# Fitting a Nanobody to a Bacteroidota N-Acetyltransferase

The site on this N-acetyltransferase from Bacteroidota posed a problem of mixed chemistry. Aromatic and aliphatic side chains lay among polar groups and charges, spread over loops, strands and helices. A binder had to cover the greasy parts while compensating any polar group it deprived of water.

Target sequence: MSIVTKFALATDESIDMLLKLVHELVIEKYSQVLNSQQLQEYIEKYYSPKYFVSEMNSMSNQSLMVYADNVAVGYARVTSRGKVPELLNDKRVVRIADFSILQSFMKPDVQESLWQKCFSVCKYVDAIWINEYQKNPILEFFESKGFLSKAGTFELDEIPLPSVCMIYQNSLK

Starting nanobody (VHH, 115 residues): QLQLVESGGGLVQAGGSMRLSCAASRNIISMVMGWHRQAPGKQRELVAKIIPGLPAYADSVKGRFTISRDNTKNTVYLQMNSLKVEDTAVYYCAALDMRTEELYWGQGTQVTVSS

In silico complex, binder last:
Amino acid sequence: MSIVTKFALATDESIDMLLKLVHELVIEKYSQVLNSQQLQEYIEKYYSPKYFVSEMNSMSNQSLMVYADNVAVGYARVTSRGKVPELLNDKRVVRIADFSILQSFMKPDVQESLWQKCFSVCKYVDAIWINEYQKNPILEFFESKGFLSKAGTFELDEIPLPSVCMIYQNSLK
Amino acid sequence: QLQLVESGGGLVQAGGSMRLSCAASRNIISMVMGWHRQAPGKQRELVAKIIPGLPAYADSVKGRFTISRDNTKNTVYLQMNSLKVEDTAVYYCAALDMRTEELYWGQGTQVTVSS
Repeated sequence: MSIVTKFALATDESIDMLLKLVHELVIEKYSQVLNSQQLQEYIEKYYSPKYFVSEMNSMSNQSLMVYADNVAVGYARVTSRGKVPELLNDKRVVRIADFSILQSFMKPDVQESLWQKCFSVCKYVDAIWINEYQKNPILEFFESKGFLSKAGTFELDEIPLPSVCMIYQNSLK
Repeated sequence: QLQLVESGGGLVQAGGSMRLSCAASRNIISMVMGWHRQAPGKQRELVAKIIPGLPAYADSVKGRFTISRDNTKNTVYLQMNSLKVEDTAVYYCAALDMRTEELYWGQGTQVTVSS
């Protein structure tokens, strides 16, 4: 199985495939914690064609796609946007957001490919942070990469769900 | 205060090549660098962007344009090959500071492709 992760921009030729993938990823990620109406509203707000194109093509967002045998199976966004945790306010930081892989392709080598490309984007920042709903299985993956949970109470900005904020401090300068 | 100065634009015949340069007034290693263009009567559009070693391109220029950066010279390049009349535009260098969300623009350089 050939696995590769690449940067992506949203284009007229690629947008339909990208939206199909991301809609499926969002449904798999949130279907057990949101009802159907909440999920539909979230998708319409953040993954409509116009909004998603604008976000993928922003200089603030680095969109990454992981492919298995030339099929797009996962997505992540490295972003300089968001409410940066207070302890990082004076540091150069980015967030890894939307890190997700289709359940049928959820294998260590696929996860590792997406992670390695995300991490390469973060080479020159002081810290990396995530904010994910409580009990999201992805939290264990990020813990295994050296992310540490921040004490306190957190909530996702996009969906009113309790969340966990985790931080990786980059020791290289 | 980051200043960006583009150079290398001008007139070129269709099928030709041209290289744009963007000199930055300070270190750009941690920044997202990009090239945008604006043709007459059109909105400004992203052409290419780069974080160190990781470029991305608009479909209209893939295989013809190459973005690169030399962090030791604080300079970003856009190599444009197989130019078309449709590539005629003012080309702008852009830099985004990932920590502050500050977006900086150059003043632009004209590229004109004649048939």

Every structure and binding effect described here was inferred by computation, and none was measured. Residues are numbered sequentially along each chain, not by an antibody scheme. Each candidate added one mutation to the incumbent, the best design up to that point, and was compared with it.

## R99K

Arg99 in the binder's CDR3 lay against target Lys91 and Arg92. With R99K in place, predicted binding stayed about level, and the incumbent was retained. The lysine instead touched target Asp90 and hydrogen-bonded to its backbone, apparently an even trade between two flexible cations.

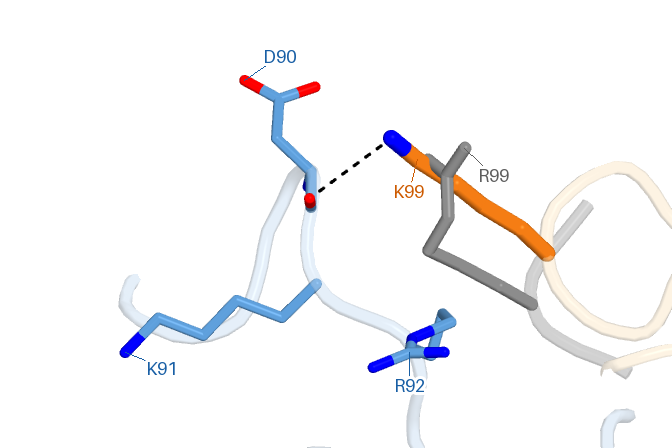
R99K, with the old side chain in gray, the new one in orange, and target Asp90, Lys91 and Arg92 in blue. Each close-up shows one of several predicted models, with close polar atoms joined by dashes; a bond that most other predictions lack is treated as absent in the text.

## K49S

Lys49 in the binder's CDR2 hydrogen-bonded to target Gln62 and the backbone of Asn61. When it came to K49S, modelled binding got far worse. No reliable bound arrangement emerged, but serine was probably too short to reach the groups that lysine had engaged.

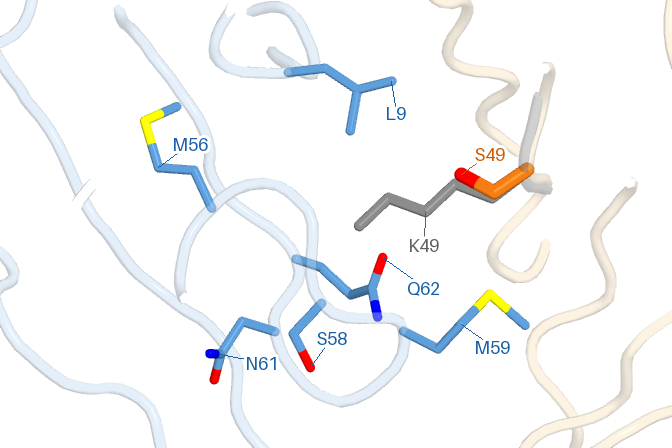
K49S laid onto the earlier design's pose, near target Met59, Asn61 and Gln62.

## K49Y

K49Y put an aromatic ring where the binder's lysine had reached target Asn61 and Gln62. The mutation was predicted to make the binder far inferior to the incumbent. This candidate could not be placed with confidence either. Tyrosine offered length, but its rigid phenol was presumably no substitute for a flexible ammonium group able to donate several hydrogen bonds.

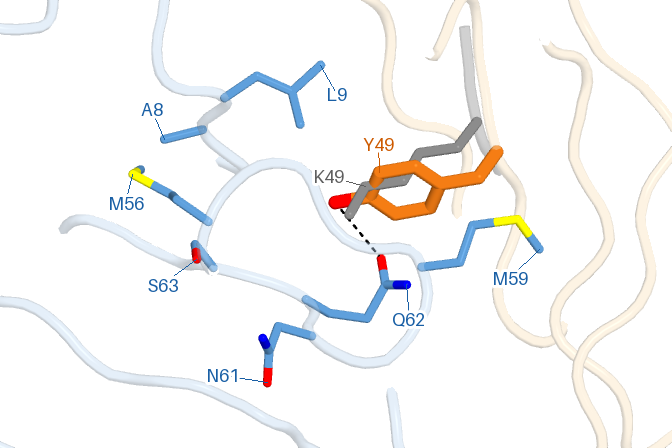
K49Y, with target residues including Leu9, Met59, Asn61 and Gln62.

## R99W

R99W exchanged the binder's arginine, which rested on target Lys91 and Arg92, for a large neutral ring system. The variant showed reduced binding in the model. Tryptophan kept only the contact with Arg92. Although an indole can pair well with a cation, its rigid bulk may have fitted this part of the loop poorly.

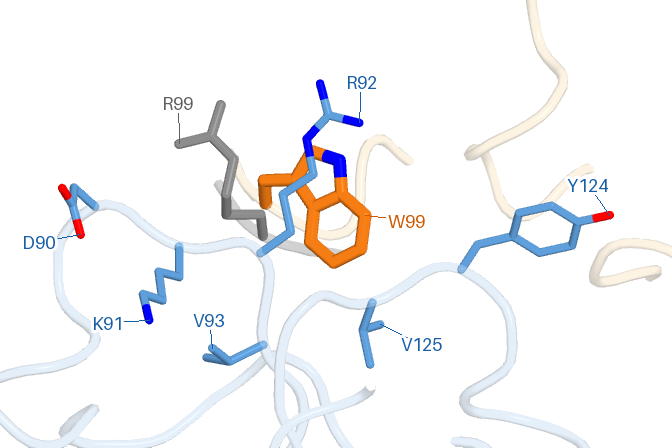
R99W, with target residues including Lys91, Arg92, Tyr124 and Val125.

## E101D

Glu101 in the binder's CDR3 hydrogen-bonded to target Ser60 and Ser80, leaned on the latter, and formed a salt bridge with Arg81. The computed effect of E101D on binding was favorable, and this candidate became the incumbent. Aspartate made the same contacts, so these alone did not explain the gain. Possibly the shorter side chain gave up less freedom in holding its carboxylate in place.

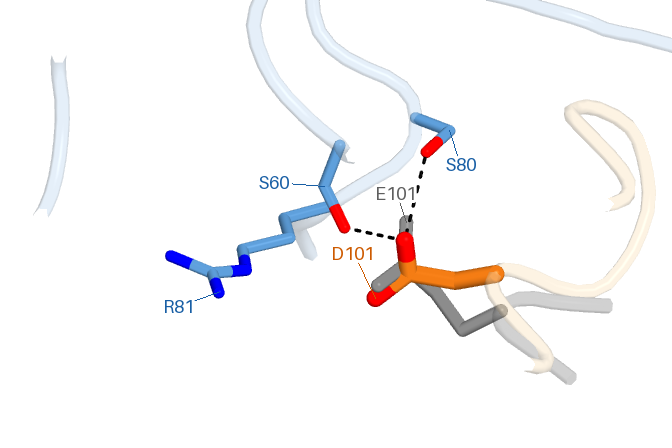
E101D beside target Ser60, Ser80 and Arg81.

## V32Y

Val32 in the binder's CDR1 sat against target Met59. With V32Y in place, predicted binding fell steeply. The tyrosine touched target Gln62 and hydrogen-bonded to the backbone of Val121, while binder Ser30 gained a hydrogen bond to target Arg92. The contact with Met59 was gone, however, and the added polar bonds probably could not repay the loss of a compact hydrophobic fit.

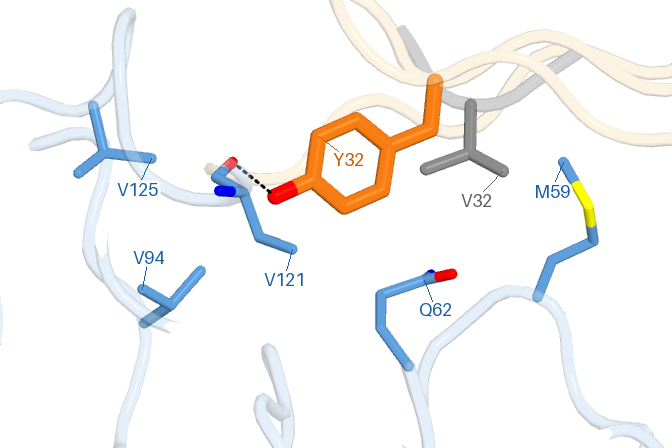
V32Y, with target residues including Met59, Gln62 and Val121.

## L96Q

Leu96 in the binder's CDR3 covered target Met59 and Ser60. On mutation to the similarly sized but polar glutamine, L96Q, modelled binding got worse. Glutamine touched both residues. Elsewhere, binder Lys49 gained contacts with target Phe7, Leu9 and the Ser58 backbone, while binder Ile51 lost target Phe7. The likely cost was stripping water from an amide to press it against methionine.

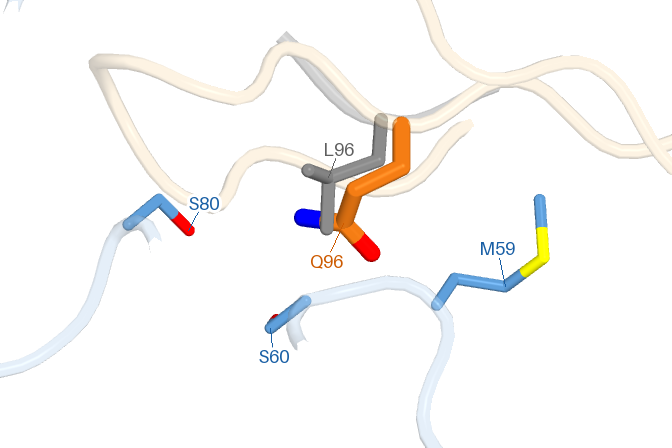
L96Q beside target Met59, Ser60 and Ser80.

## K49D

K49D reversed the charge of the binder residue that bonded to target Gln62 and the Asn61 backbone. The mutation was expected to leave the binder far inferior to the incumbent. No trustworthy pose was obtained. A short carboxylate cannot donate hydrogen bonds, and it would plausibly be repelled by the carbonyl oxygens that suit lysine.

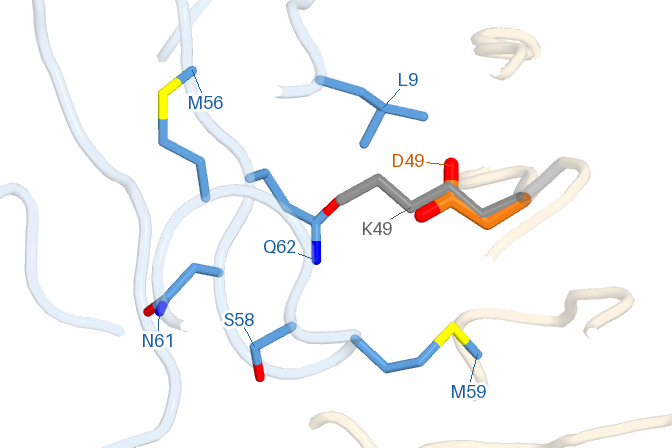
K49D laid onto the earlier design's pose, near target Ser58, Asn61 and Gln62.

## S30Y

Ser30 in the binder's CDR1 touched target Tyr124. The S30Y variant showed essentially unchanged binding in the prediction, and serine stayed. The new ring met the same target tyrosine and found no other partner, which suggested room for a larger residue but little reward for one.

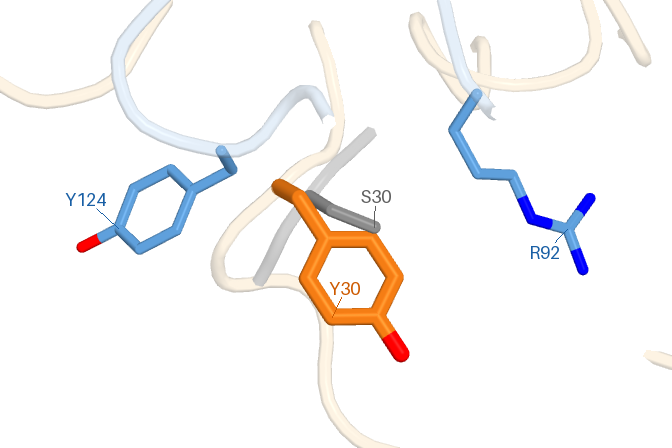
S30Y beside target Arg92 and Tyr124.

## P55T

Pro55 in the binder's CDR2 had no persistent contact with the target. The predicted effect of P55T on binding was favorable, and it joined E101D in the incumbent. Threonine only grazed target Phe7, but binder Lys49 now also lay against that ring, and binder Asp101 against target Arg81. The benefit may have been indirect, with removal of proline's backbone constraint letting the interface settle.

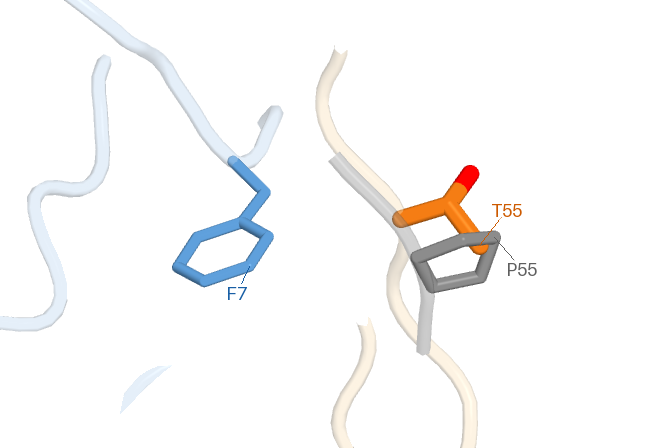
P55T near target Phe7.

## A56V

The methyl group of Ala56, in the binder's CDR2, rested on target Phe7 and Leu9. With A56V in place, computed binding fell. Valine kept both partners, but binder Val32, Lys49 and Leu54 lost their respective contacts with target Gln62, Phe7 and Lys117. The branched side chain probably acted as a wedge where alanine had already filled the space.

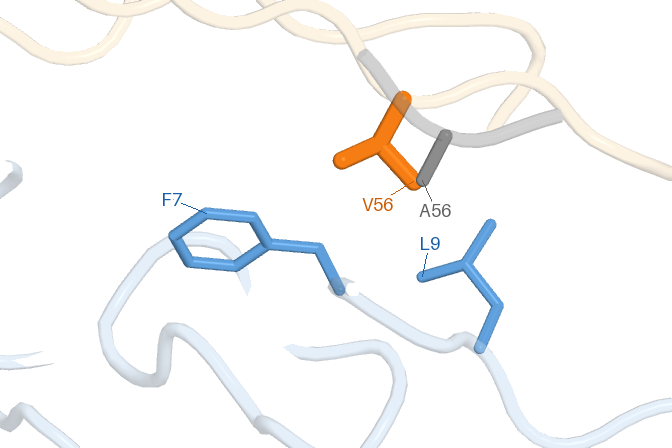
A56V beside target Phe7 and Leu9.

## K49Y alongside P55T and E101D

K49Y was next made in an incumbent whose Lys49 lay along target Phe7 and Met59 and hydrogen-bonded to Gln62 and the Asn61 backbone. In this setting, predicted binding again got far worse.

Tyrosine touched target Met59 and Gln62 but made neither hydrogen bond. Binder Ile29, Val32 and Leu54 lost contacts, while binder Ser30 and Ala94 gained some and Asp101 formed a salt bridge with target Arg81. Filling the space apparently could not replace lysine's polar bonds.

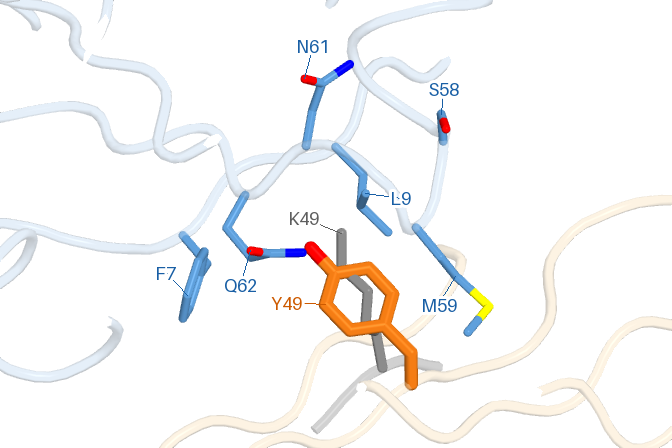
K49Y, with target residues including Phe7, Met59, Asn61 and Gln62.

## S30T

S30T added a methyl group to the binder serine that touched target Tyr124. In modelled binding, the mutation left the binder roughly on par with the incumbent, and it was not kept. Threonine preserved the contact, as tyrosine had, so this position seemed fairly indifferent to size.

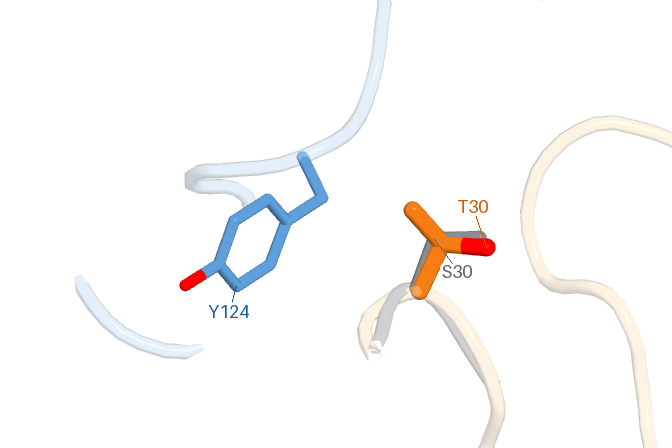
S30T beside target Tyr124.

## A94K

Ala94, at the base of the binder's CDR3, made only glancing contact with target Met59. The A94K variant showed sharply reduced binding in the model. The new lysine likewise only brushed Met59, while binder Lys49 lost its packing against target Phe7 and Met59. A long, charged side chain probably disturbed this nonpolar region, so alanine's light contact had been a poor guide to how freely it could be replaced.

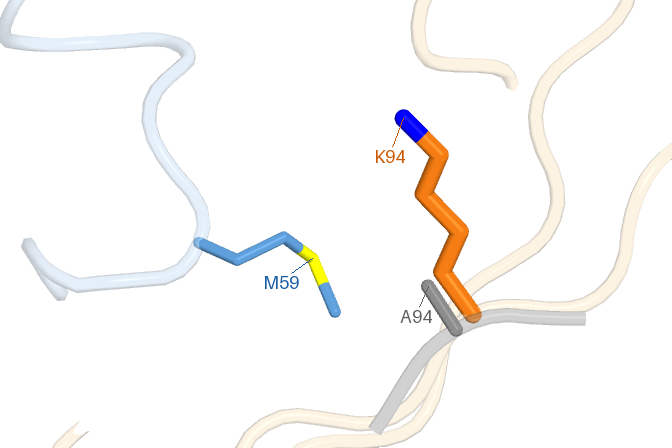
A94K near target Met59.

## R99G

In the incumbent, binder Arg99 lay against target Arg92 and Val125, bringing two positive charges close together. R99G removed the side chain altogether. Its predicted effect on binding was favorable, and it was carried forward with P55T and E101D.

Glycine formed a main-chain hydrogen bond with the backbone of target Val93. Binder Asp97 gained a salt bridge with target Arg92, the backbone of binder Met98 bonded to target Ser80, and binder Lys49 bonded to the backbone of target Ser58. In exchange, binder Asp101 lost its hydrogen bond to target Ser80 and its packing against Arg81. Glycine probably both relieved repulsion and let the loop approach closely, whereas lysine had kept the charge and tryptophan the bulk.

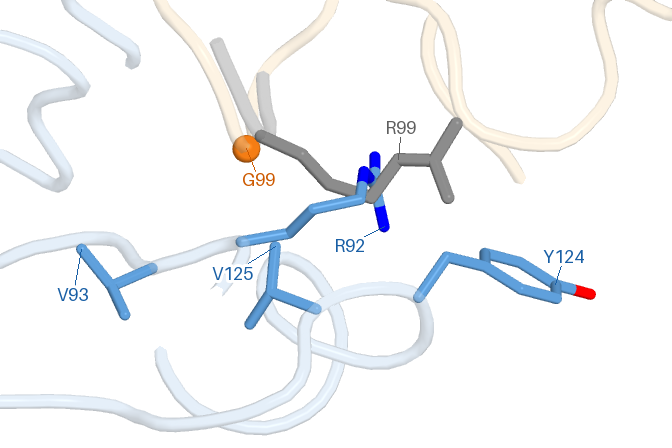
R99G, with target Arg92, Val93, Tyr124 and Val125.

## L96D

Binder Leu96 still covered target Met59 and Ser60. With L96D in place, predicted binding fell. Aspartate kept only Met59. The binder's backbone gained hydrogen bonds from Met98 to target Arg92 and from Gly99 to target Ser80, but binder Lys49 lost target Ser58 and Met59, and binder Ala56 lost target Ala8. As with glutamine, a polar group seemed a poor cover for methionine.

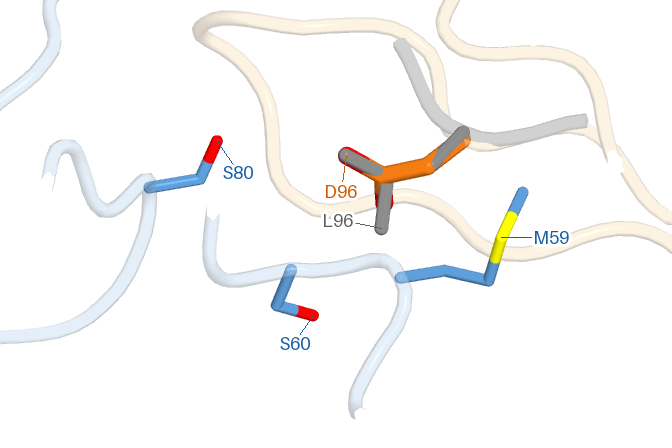
L96D beside target Met59, Ser60 and Ser80.

## T55W

Binder Thr55 only just reached target Phe7. When it came to T55W, computed binding stayed about where it was, and threonine was retained. Tryptophan found no lasting target contact. That two such different residues performed alike fitted the idea that the earlier gain came from removing proline.

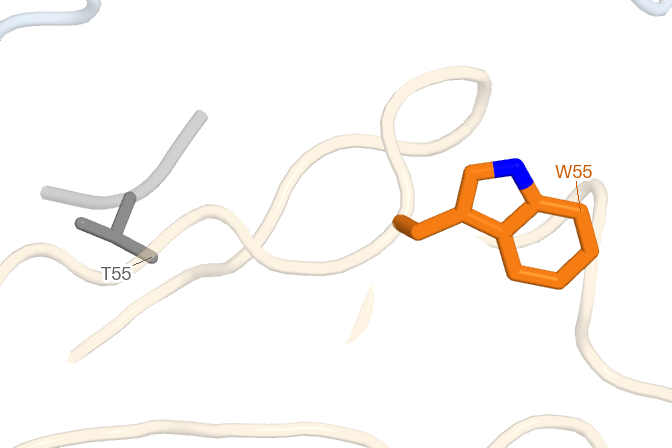
T55W, with the old binder laid onto the new pose and no target residue close enough to be drawn.

## V32Y alongside P55T, R99G and E101D

Binder Val32 now touched both target Met59 and Gln62. On this background, V32Y was predicted to make the binder far inferior to the incumbent. Tyrosine again gave up Met59, touching target Gln62 and bonding to the Val121 backbone. Binder Ile51 and Asp101 gained contacts, but binder Leu46, Lys49 and Ala56 each lost one. The repeated result suggested that the ring itself was too large for this position.

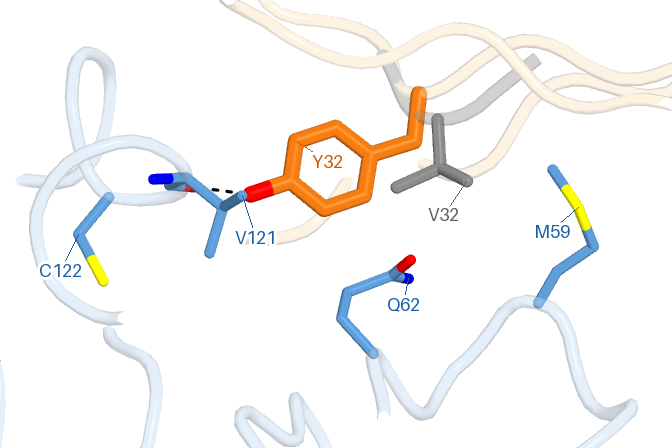
V32Y, with target Met59, Gln62, Val121 and Cys122.

## The resulting design and the target's preferences

The best design combined P55T, R99G and E101D. It was predicted to bind far better than the starting nanobody, and its interface was modelled with confidence.

Final sequence: QLQLVESGGGLVQAGGSMRLSCAASRNIISMVMGWHRQAPGKQRELVAKIIPGLTAYADSVKGRFTISRDNTKNTVYLQMNSLKVEDTAVYYCAALDMGTDELYWGQGTQVTVSS

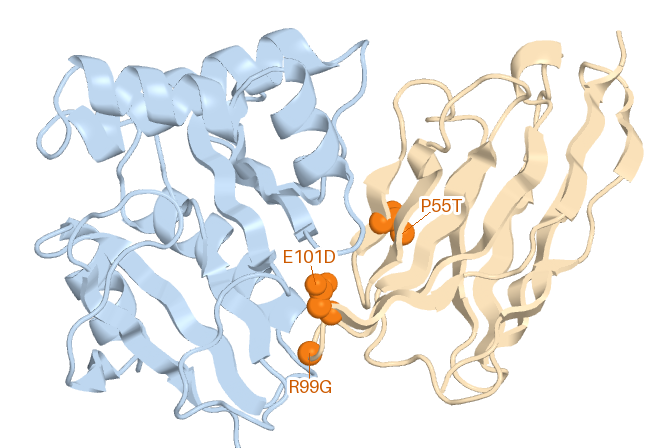
The whole final complex, with the target in pale blue, the binder in pale orange and the side chains that differ from the start as orange spheres.

The predictions favored a lysine at binder position 49, lying along target Phe7 and Met59 and donating hydrogen bonds to Gln62 and the backbones of Ser58 and Asn61. Short, aromatic and acidic replacements all carried large predicted penalties. Around target Met59, the preference was for nonpolar binder residues of fitting size: valine at 32, alanine at 94 and leucine at 96. Alanine at 56 likewise suited target Phe7 and Leu9. Added bulk at 32 or 56, a long cation at 94 and polar groups at 96 were disfavored, even when new hydrogen bonds appeared.

Near target Arg92, the predictions favored glycine at binder position 99 over a cation or a large ring, with the main chains pairing and binder Asp97 meeting the target's charge. At binder position 101, beside target Ser60 and Ser80, they preferred the shorter acid. Binder position 30 tolerated every size tried, and position 55 accepted threonine or tryptophan, with proline apparently best avoided.